User: The target is a cadherin domain of human Protocadherin Fat 4. The binder is an antibody Fv, with one heavy and one light variable domain. How does the starting design sit on the target?
Target sequence: PPGDIFKSIVENIPIGTSVISVTAHDPDADINGQLSYTIIQQMPRGNHFTIDEVKGTIYTNAEIDREFANLFELTVKANDQAVPIETRRYALKNVTILVTDLNDNVPMF
Starting design, heavy then light chain: VH: QVQLVQSGAEVKKPGASVKVSCKASGYAGSIDFLSWVRQAPGQGLEWMGWIISVVGRTSYNQKLQGRVTMTTDTSTSTAYMELRSLRSDDTAVYYCARIMETVYLTRSYWGQGTLVTVSS VL: DIVMTQSPDSLAVSLGERATINCKSSQSSSDGFFDTDDITWYQQKPGQPPKLLIYWHSDPDSGVPDRFSGSGSGTDFTLTISSLQAEDVAVYYCQSEPNWVFTFGQGTKLEIK

Predicted complex (target, then binder):
Amino acid sequence: PPGDIFKSIVENIPIGTSVISVTAHDPDADINGQLSYTIIQQMPRGNHFTIDEVKGTIYTNAEIDREFANLFELTVKANDQAVPIETRRYALKNVTILVTDLNDNVPMF
Amino acid sequence: QVQLVQSGAEVKKPGASVKVSCKASGYAGSIDFLSWVRQAPGQGLEWMGWIISVVGRTSYNQKLQGRVTMTTDTSTSTAYMELRSLRSDDTAVYYCARIMETVYLTRSYWGQGTLVTVSS
Amino acid sequence: DIVMTQSPDSLAVSLGERATINCKSSQSSSDGFFDTDDITWYQQKPGQPPKLLIYWHSDPDSGVPDRFSGSGSGTDFTLTISSLQAEDVAVYYCQSEPNWVFTFGQGTKLEIK
């Protein structure tokens, strides 16, 4: 189903480039209302993207080559840090990243 | 330079269909992702849908009640939007646009617009 | 569904004065956690298609004059024109990001007072 985040990047984008931030808020926030972010799945399988566990910013982590994949699907988990662990609540967000090619007629500056 | 060039204005009767074309030229030449947006006279912008042709995905505005179909022909770098069962309130300027932000190449490209007039 | 609500619907500002346009997004009720932090601002002059102004709620597009700035967070966003010029007469739209639900605000018409 739709409802997920879409973003586009160019192939051969430098490693470590910020792609998008997925932010969330705990509606029942207390003193420890800070959320933790993780990528629990990347398709195709690999480590092409990482996420800042605190800020929810997704970065490139490996070379992006459109011949390898023209689209990546990430599942991001945001959870509270409640104790004990079994009381933690979480949400999932799907992020779709389209890899667009550069036409040879496009100048790069 | 990138251009999205749309087909010319059309006059239609209620109940007919219209198919608007959008041809990409210049760099990127790609129609991998395109949106369609319409604007009735004196009104705001209304999103109609988008198509990601490279993976065969579409999403349409529910308010159009399944009357819209978006397709692409990659061999001609042309996108199409067909709106069926036209009503007078479908009179609008129809735009194709690449409005998704692309990291390192953040640009927005809009076609010139196609006026579709639906009158009895 | 995400609804984008702009205020005001129209605004008249004297040349050289500050213009402020607000945009508020609704939150998705289905997941309760994730925000819509990604909005884009467009400028549309009569007889022209819309033009990208601000993306990622605060980043100006190439060639956009310094007097335009975007700010905000969570569900509340603002477009500011610090010193209005005659060529800034237009309708301004906010649009939601991420792109899974593309929704435009109803528009704000900006005129010279």

Model: The model doesn't place it with any confidence, so no starting contact can be trusted. Every structure and every binding effect discussed here comes from computer prediction, not from a laboratory test. Residues are numbered sequentially along each chain, not by an antibody scheme. Each variant is compared with the parent, the best design so far, and replaces it only if predicted to bind better.

User: Start with heavy V55Y/light D38Y, in CDR-H2 and CDR-L1. Does this pair disrupt the binder's association with the target?

Model: Yes, association is predicted to be disrupted, and the parent stays. One substitution swaps a small greasy side chain for a large aromatic one, and the other swaps an acid for the same ring. Neither pose is reliable enough to explain the loss or divide the blame.

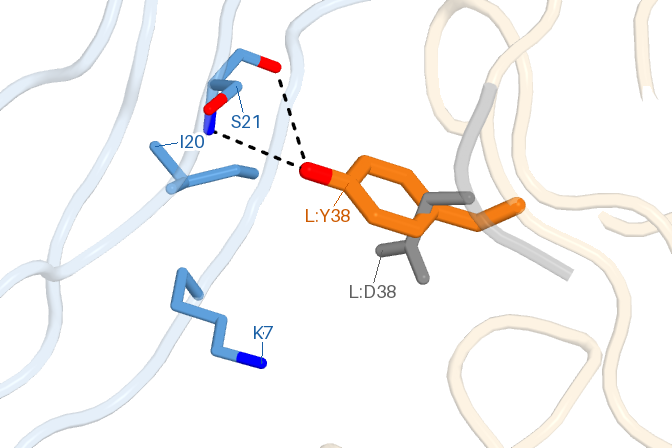
Light D38Y, with the old side chain in gray, the new one in orange and target residues K7, I20 and S21 in blue. The close-ups each come from a single predicted structure, whose polar contacts are dashed; the discussion ignores those that don't recur across predictions.

User: Does the heavy T102R variant, in CDR-H3, outperform the parent at binding?

Model: No, it is predicted to underperform, so T102 stays. The substitution replaces a small polar side chain with a long, positively charged one. Without a dependable pose before or after, the contacts can't say why that hurts.

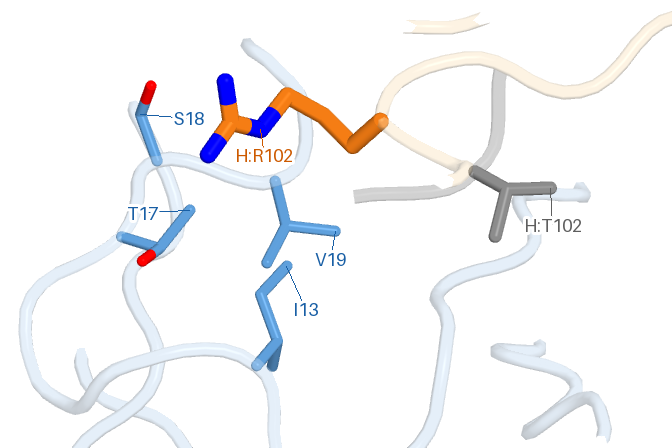
Heavy T102R, with target residues I13, T17, S18 and V19.

User: Nearby in CDR-H3, what does heavy L105F do to the strength of the complex?

Model: It weakens it, by prediction, and the parent keeps L105. Both side chains are hydrophobic, but phenylalanine is a bulkier, flat ring. Size may matter here, though the uncertain poses can't confirm it.

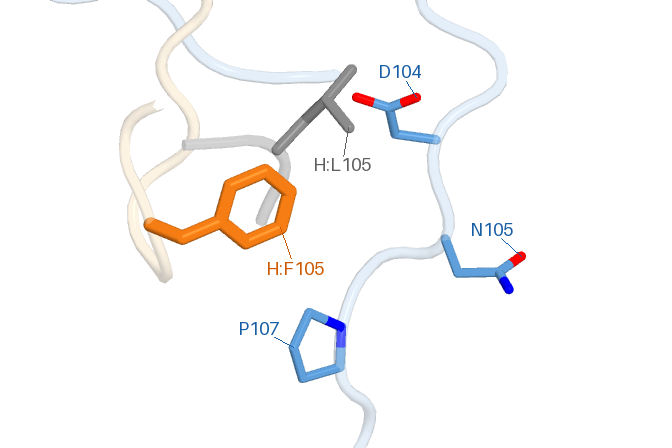
Heavy L105F, with target residues D104, N105 and P107.

User: Does heavy R57G/light W56N, one substitution in each chain's CDR2, disrupt association?

Model: Yes, disruption is predicted, and both substitutions are dropped. The heavy chain loses a positive charge, and the light chain trades a large aromatic for a small polar side chain. They are tested together and without a trustworthy pose, so neither can be singled out.

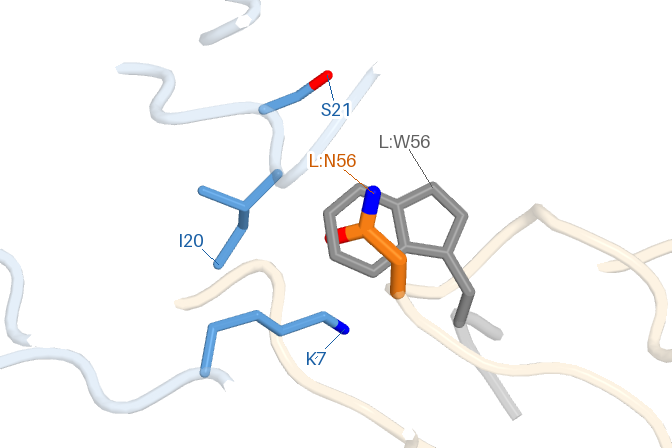
Light W56N, with target residues K7, I20 and S21.

User: Does the light G32F variant, in CDR-L1, outperform the parent?

Model: Yes, it is predicted to outperform, and it becomes the new parent. G32 has no side chain to offer and no reliable contact. F32 is modelled against H25, D26, L35, A78, N79, Y90 and A91 of the target. The likely reason is that an aromatic ring suits this partly greasy, partly aromatic patch.

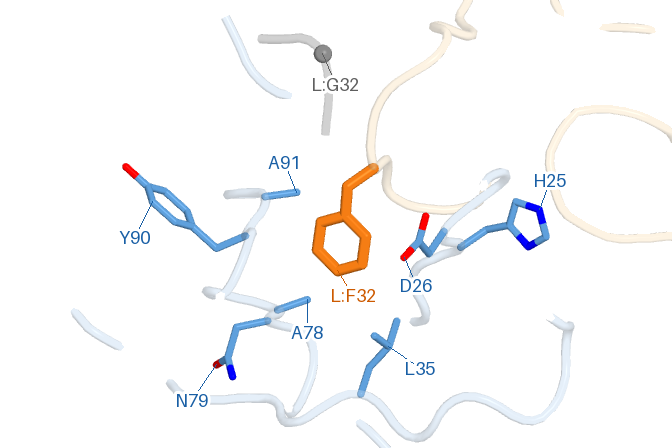
Light G32F, with target residues H25, D26, L35, A78, N79, Y90 and A91.

User: Next door, what does light F33E do to the strength of the complex?

Model: It weakens it greatly, according to the prediction, so F33 stays. In the parent, F33 lies against the target's H25 and P27, and its backbone hydrogen-bonds to the backbone of H25. With E33 the model no longer gives a reliable placement. Presumably a charged side chain can't replace the ring's hydrophobic contact.

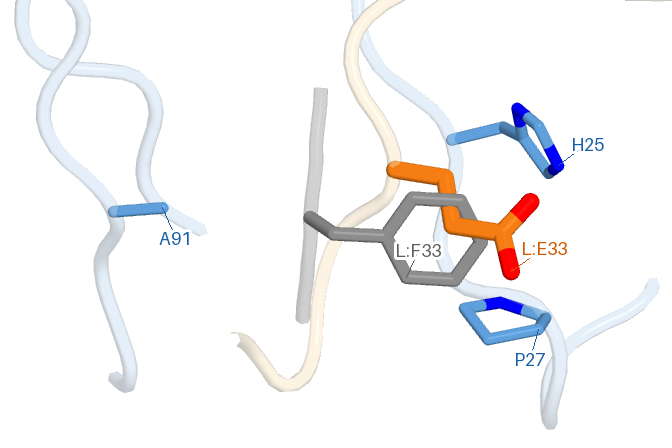
Light F33E, with target residues H25, P27 and A91.

User: Does light D37P, also in CDR-L1, disrupt association?

Model: Yes, the model expects disruption, and the parent is unchanged. D37 makes a side-chain hydrogen bond to the target's T23. Proline's side chain has no polar group to do that, which probably contributes, and confidence in the pose is lost as well.

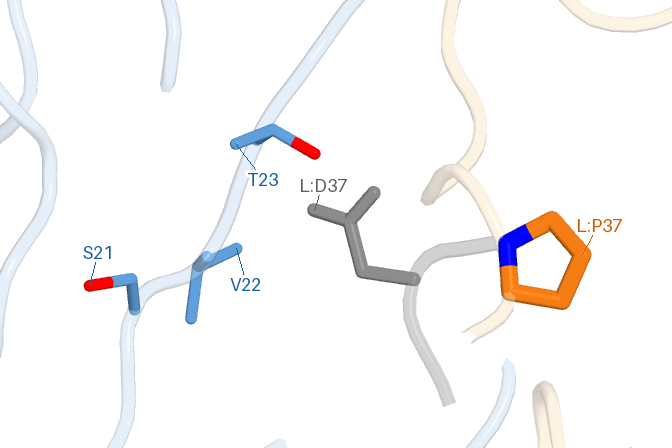
Light D37P, with target residues S21, V22 and T23.

User: Does light D35V/P98D, in CDR-L1 and CDR-L3, outperform the parent?

Model: Yes, it is predicted to outperform, and both substitutions carry forward. V35 keeps the backbone-to-backbone hydrogen bond with T23 but loses D35's side-chain bond to T23 and its contact with A24. P98 only grazes the target's D4, whereas D98 forms a salt bridge with K93. That new charge pairing is a plausible source of the gain, but the pair doesn't separate the two effects. Some heavy-chain contacts shift too.

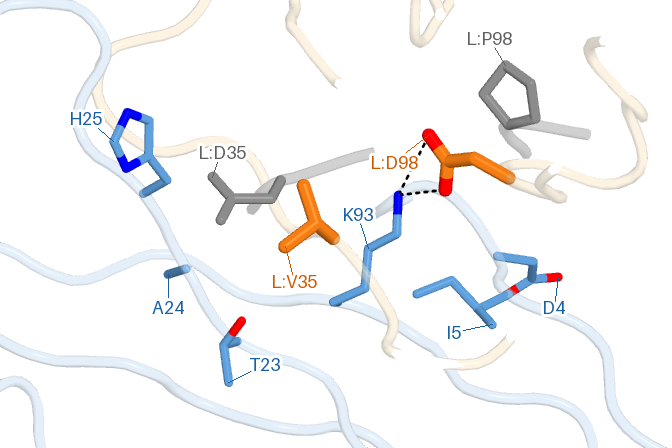
Light D35V/P98D, with target residues D4, I5, T23, A24, H25 and K93.

User: What does light D38T/N99T, in CDR-L1 and CDR-L3, do to the strength of the complex?

Model: It is predicted to weaken it severely, so neither is kept. D38 has a salt bridge with the target's K7; T38 keeps only the contact with I20. N99 bonds to D4 through both backbone and side chain, and T99 keeps only the backbone bond. Losing the charge pair and a polar contact together may explain the drop, but not how much each matters. Heavy F33 and V54 also lose L98.

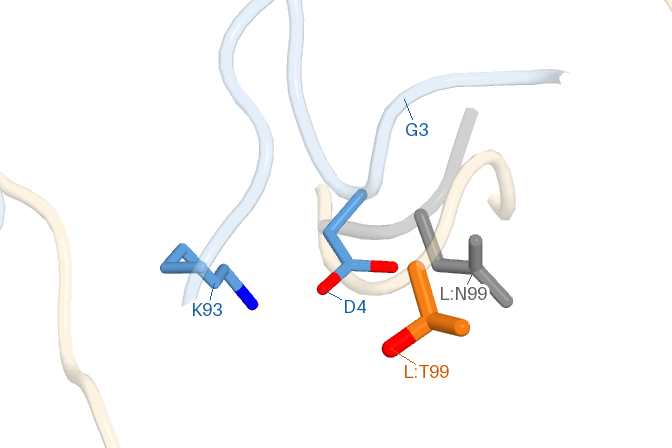
Light N99T, with target residues G3, D4 and K93.

User: Does light V35I, a small change within CDR-L1, disrupt association?

Model: Yes, some disruption is predicted, and V35 remains in the parent. The backbone bond to T23 survives. The only listed loss is elsewhere, where light T75 in the framework leaves H25. The contacts therefore don't really explain why the slightly larger side chain does worse.

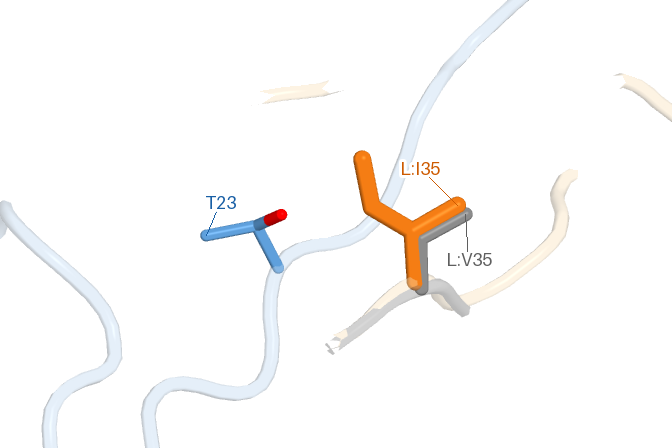
Light V35I, with target residue T23.

User: Does the light D31N variant, at the start of the same loop region, outperform the parent?

Model: No, it is predicted to underperform, and D31 stays. Both side chains sit only at the fringe of H25, P27 and R89. N31 lacks the negative charge, which may matter near the positive R89. Further away, heavy Y27 loses hydrogen bonds to the backbones of N103 and D104, while light W56 gains contact with K7.

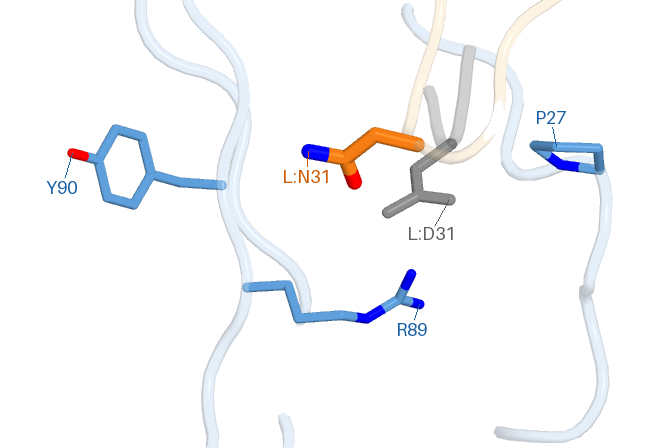
Light D31N, with target residues P27, R89 and Y90.

User: What does light T36D, in the middle of CDR-L1, do to the strength of the complex?

Model: It weakens it, the prediction says, so the parent keeps T36. T36 rests against I5 and I20 of the target; D36 has no lasting contact there. A more polar side chain is probably a poorer match for two isoleucines. The neighboring D37 also loses its backbone-to-backbone bond with S21.

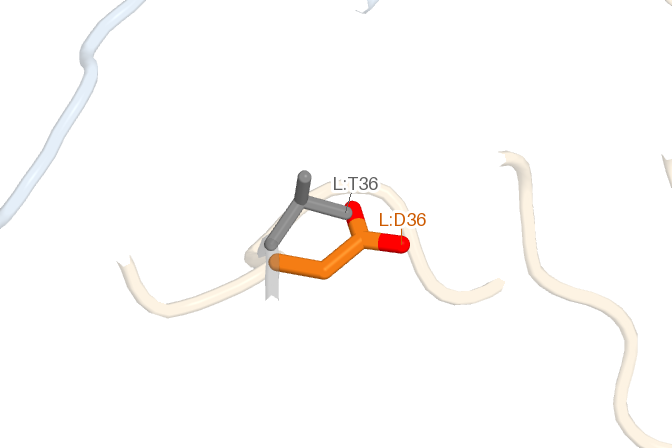
Light T36D, with no target residue close enough to be drawn.

User: Does heavy Y27N/light D38Q, in CDR-H1 and CDR-L1, disrupt association?

Model: Yes, association is predicted to be disrupted, and both are rejected. Y27 lies along N103, D104 and N105 and hydrogen-bonds to their backbones; N27 merely brushes N103 and N105. Q38 still touches I20 but loses the salt bridge to K7, as expected for an uncharged side chain. Either loss could count, and this variant doesn't isolate them.

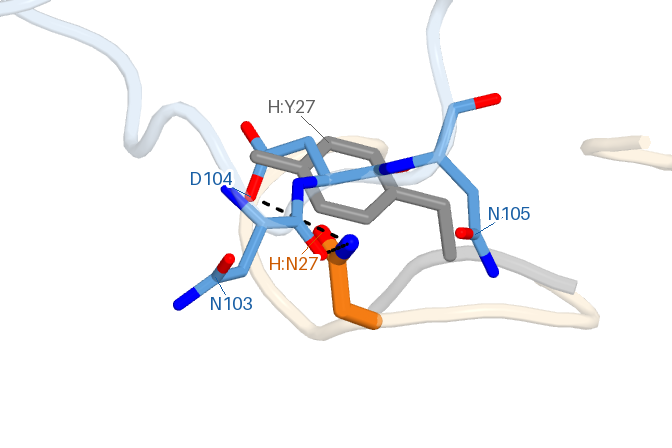
Heavy Y27N, with target residues N103, D104 and N105.

User: Does the light E97Q variant, in CDR-L3, outperform the parent?

Model: Yes, it is predicted to outperform, and Q97 joins the parent. The side-chain hydrogen bond to the backbone of F6 and the contact with F6 both persist, though contact with I5 goes. Perhaps a neutral side chain suits this spot better than a charged one. Elsewhere, heavy I52 and M100 gain L98 and light T36 gains a bond to the backbone of S21, while heavy Y27 loses some of its bonds.

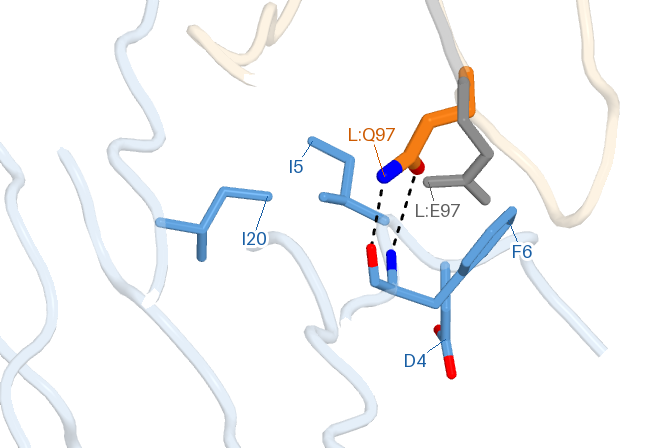
Light E97Q, with target residues D4, I5, F6 and I20.

User: What does light D37L/F102I, in CDR-L1 and CDR-L3, do to the strength of the complex?

Model: It is predicted to weaken it severely, so both are discarded. D37 holds S21 through backbone and side-chain hydrogen bonds, but L37 only skims T23. F102 lies on F6, and I102 has no stable contact. Leucine can't replace the acid's polar bonds, a likely part of the loss, though the share owed to F102I is unknown. The D38 salt bridge with K7 disappears too.

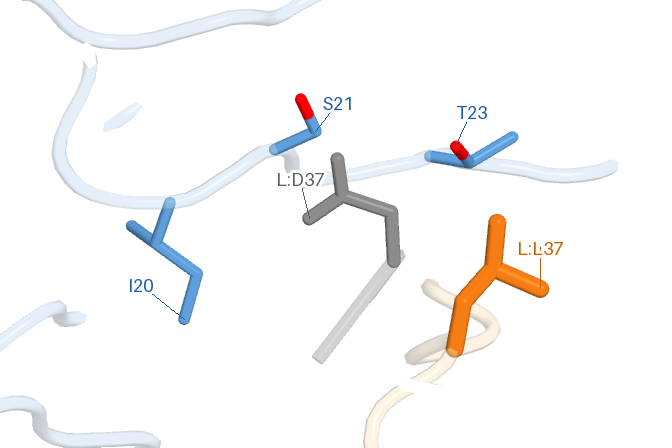
Light D37L, with target residues I20, S21 and T23.

User: Does light D31E, in CDR-L1, disrupt association?

Model: No, association is predicted to be promoted, and E31 enters the parent. It keeps the negative charge on a longer side chain, still only at the edge of H25, P27 and R89, now with D26 as well. Charge near R89 may help, but such faint contacts leave the gain largely unexplained. Heavy I52 even loses L98.

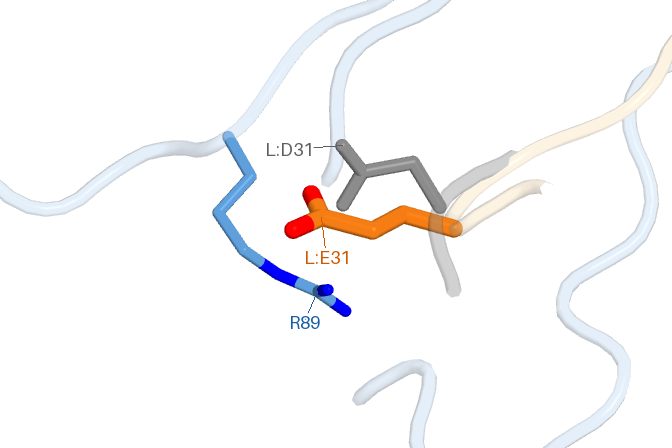
Light D31E, with target residue R89.

User: Does the light T36N variant, again in CDR-L1, outperform the parent?

Model: No, it is predicted to fall far short, and T36 stays. T36 touches I5 and I20 and hydrogen-bonds to the backbone of S21; N36 keeps none of this. As with T36D, a more polar side chain probably fits the isoleucines poorly. D37 loses backbone and side-chain bonds to S21, despite new heavy-chain salt bridges to R66 and E73.

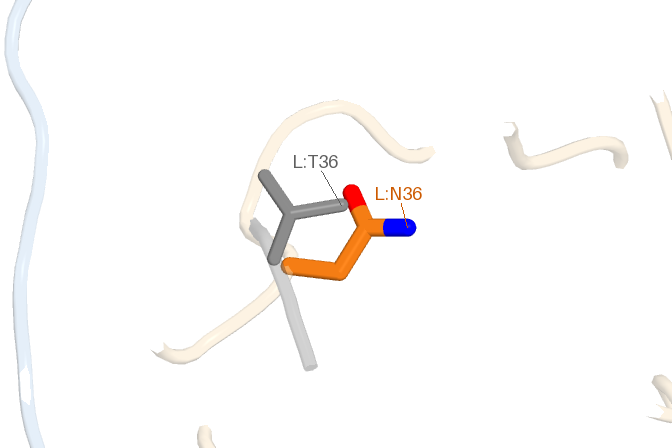
Light T36N, with no target residue close enough to be drawn.

User: So which design is best overall, and what does this target want from a binder?

Model: The best is the last parent, carrying light D31E, G32F, D35V, E97Q and P98D. It is predicted to bind far better than the start, now with a confident pose.
Final design, heavy then light chain: VH: QVQLVQSGAEVKKPGASVKVSCKASGYAGSIDFLSWVRQAPGQGLEWMGWIISVVGRTSYNQKLQGRVTMTTDTSTSTAYMELRSLRSDDTAVYYCARIMETVYLTRSYWGQGTLVTVSS VL: DIVMTQSPDSLAVSLGERATINCKSSQSSSEFFFVTDDITWYQQKPGQPPKLLIYWHSDPDSGVPDRFSGSGSGTDFTLTISSLQAEDVAVYYCQSQDNWVFTFGQGTKLEIK

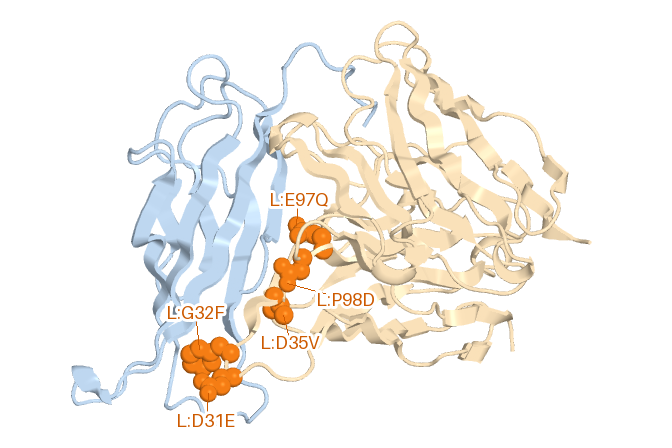
The whole final complex, with the target in pale blue, the binder in pale orange and the side chains that differ from the start as orange spheres.

The predictions favor a light chain whose CDR-L1 runs along the target from S21 to H25. Aromatic rings suit positions 32 and 33: F32 covers D26, I31, R89, Y90 and A91, and F33 covers H25 and P27. Position 36 favors threonine, since both more polar replacements do worse. D37 should keep its polar grip on S21; proline does worse alone, and leucine does worse in a pair. D38 pairs with K7, and every uncharged replacement does worse, though always alongside another substitution. At position 31 a negative charge is favored, glutamate most. V35 is better left alone than enlarged to isoleucine.

In CDR-L3, neutral Q97 is favored at F6, and D98 pairs with K93, though its benefit is not separated from that of D35V. N99 and F102 also make contacts worth keeping, but each is tested only within a pair.

The heavy chain adds mostly hydrophobic CDR-H3 contacts: M100 on F6 and L98, V103 on I9 and I13, and L105 on V10, V106 and P107. T102 hydrogen-bonds to S8. Arginine at 102 and phenylalanine at 105 are both disfavored. Overall, the predictions favor greasy or aromatic side chains on the hydrophobic patches and acids facing K7 and K93. They advise against putting a charge in place of F33 or giving up the polar hold on S21.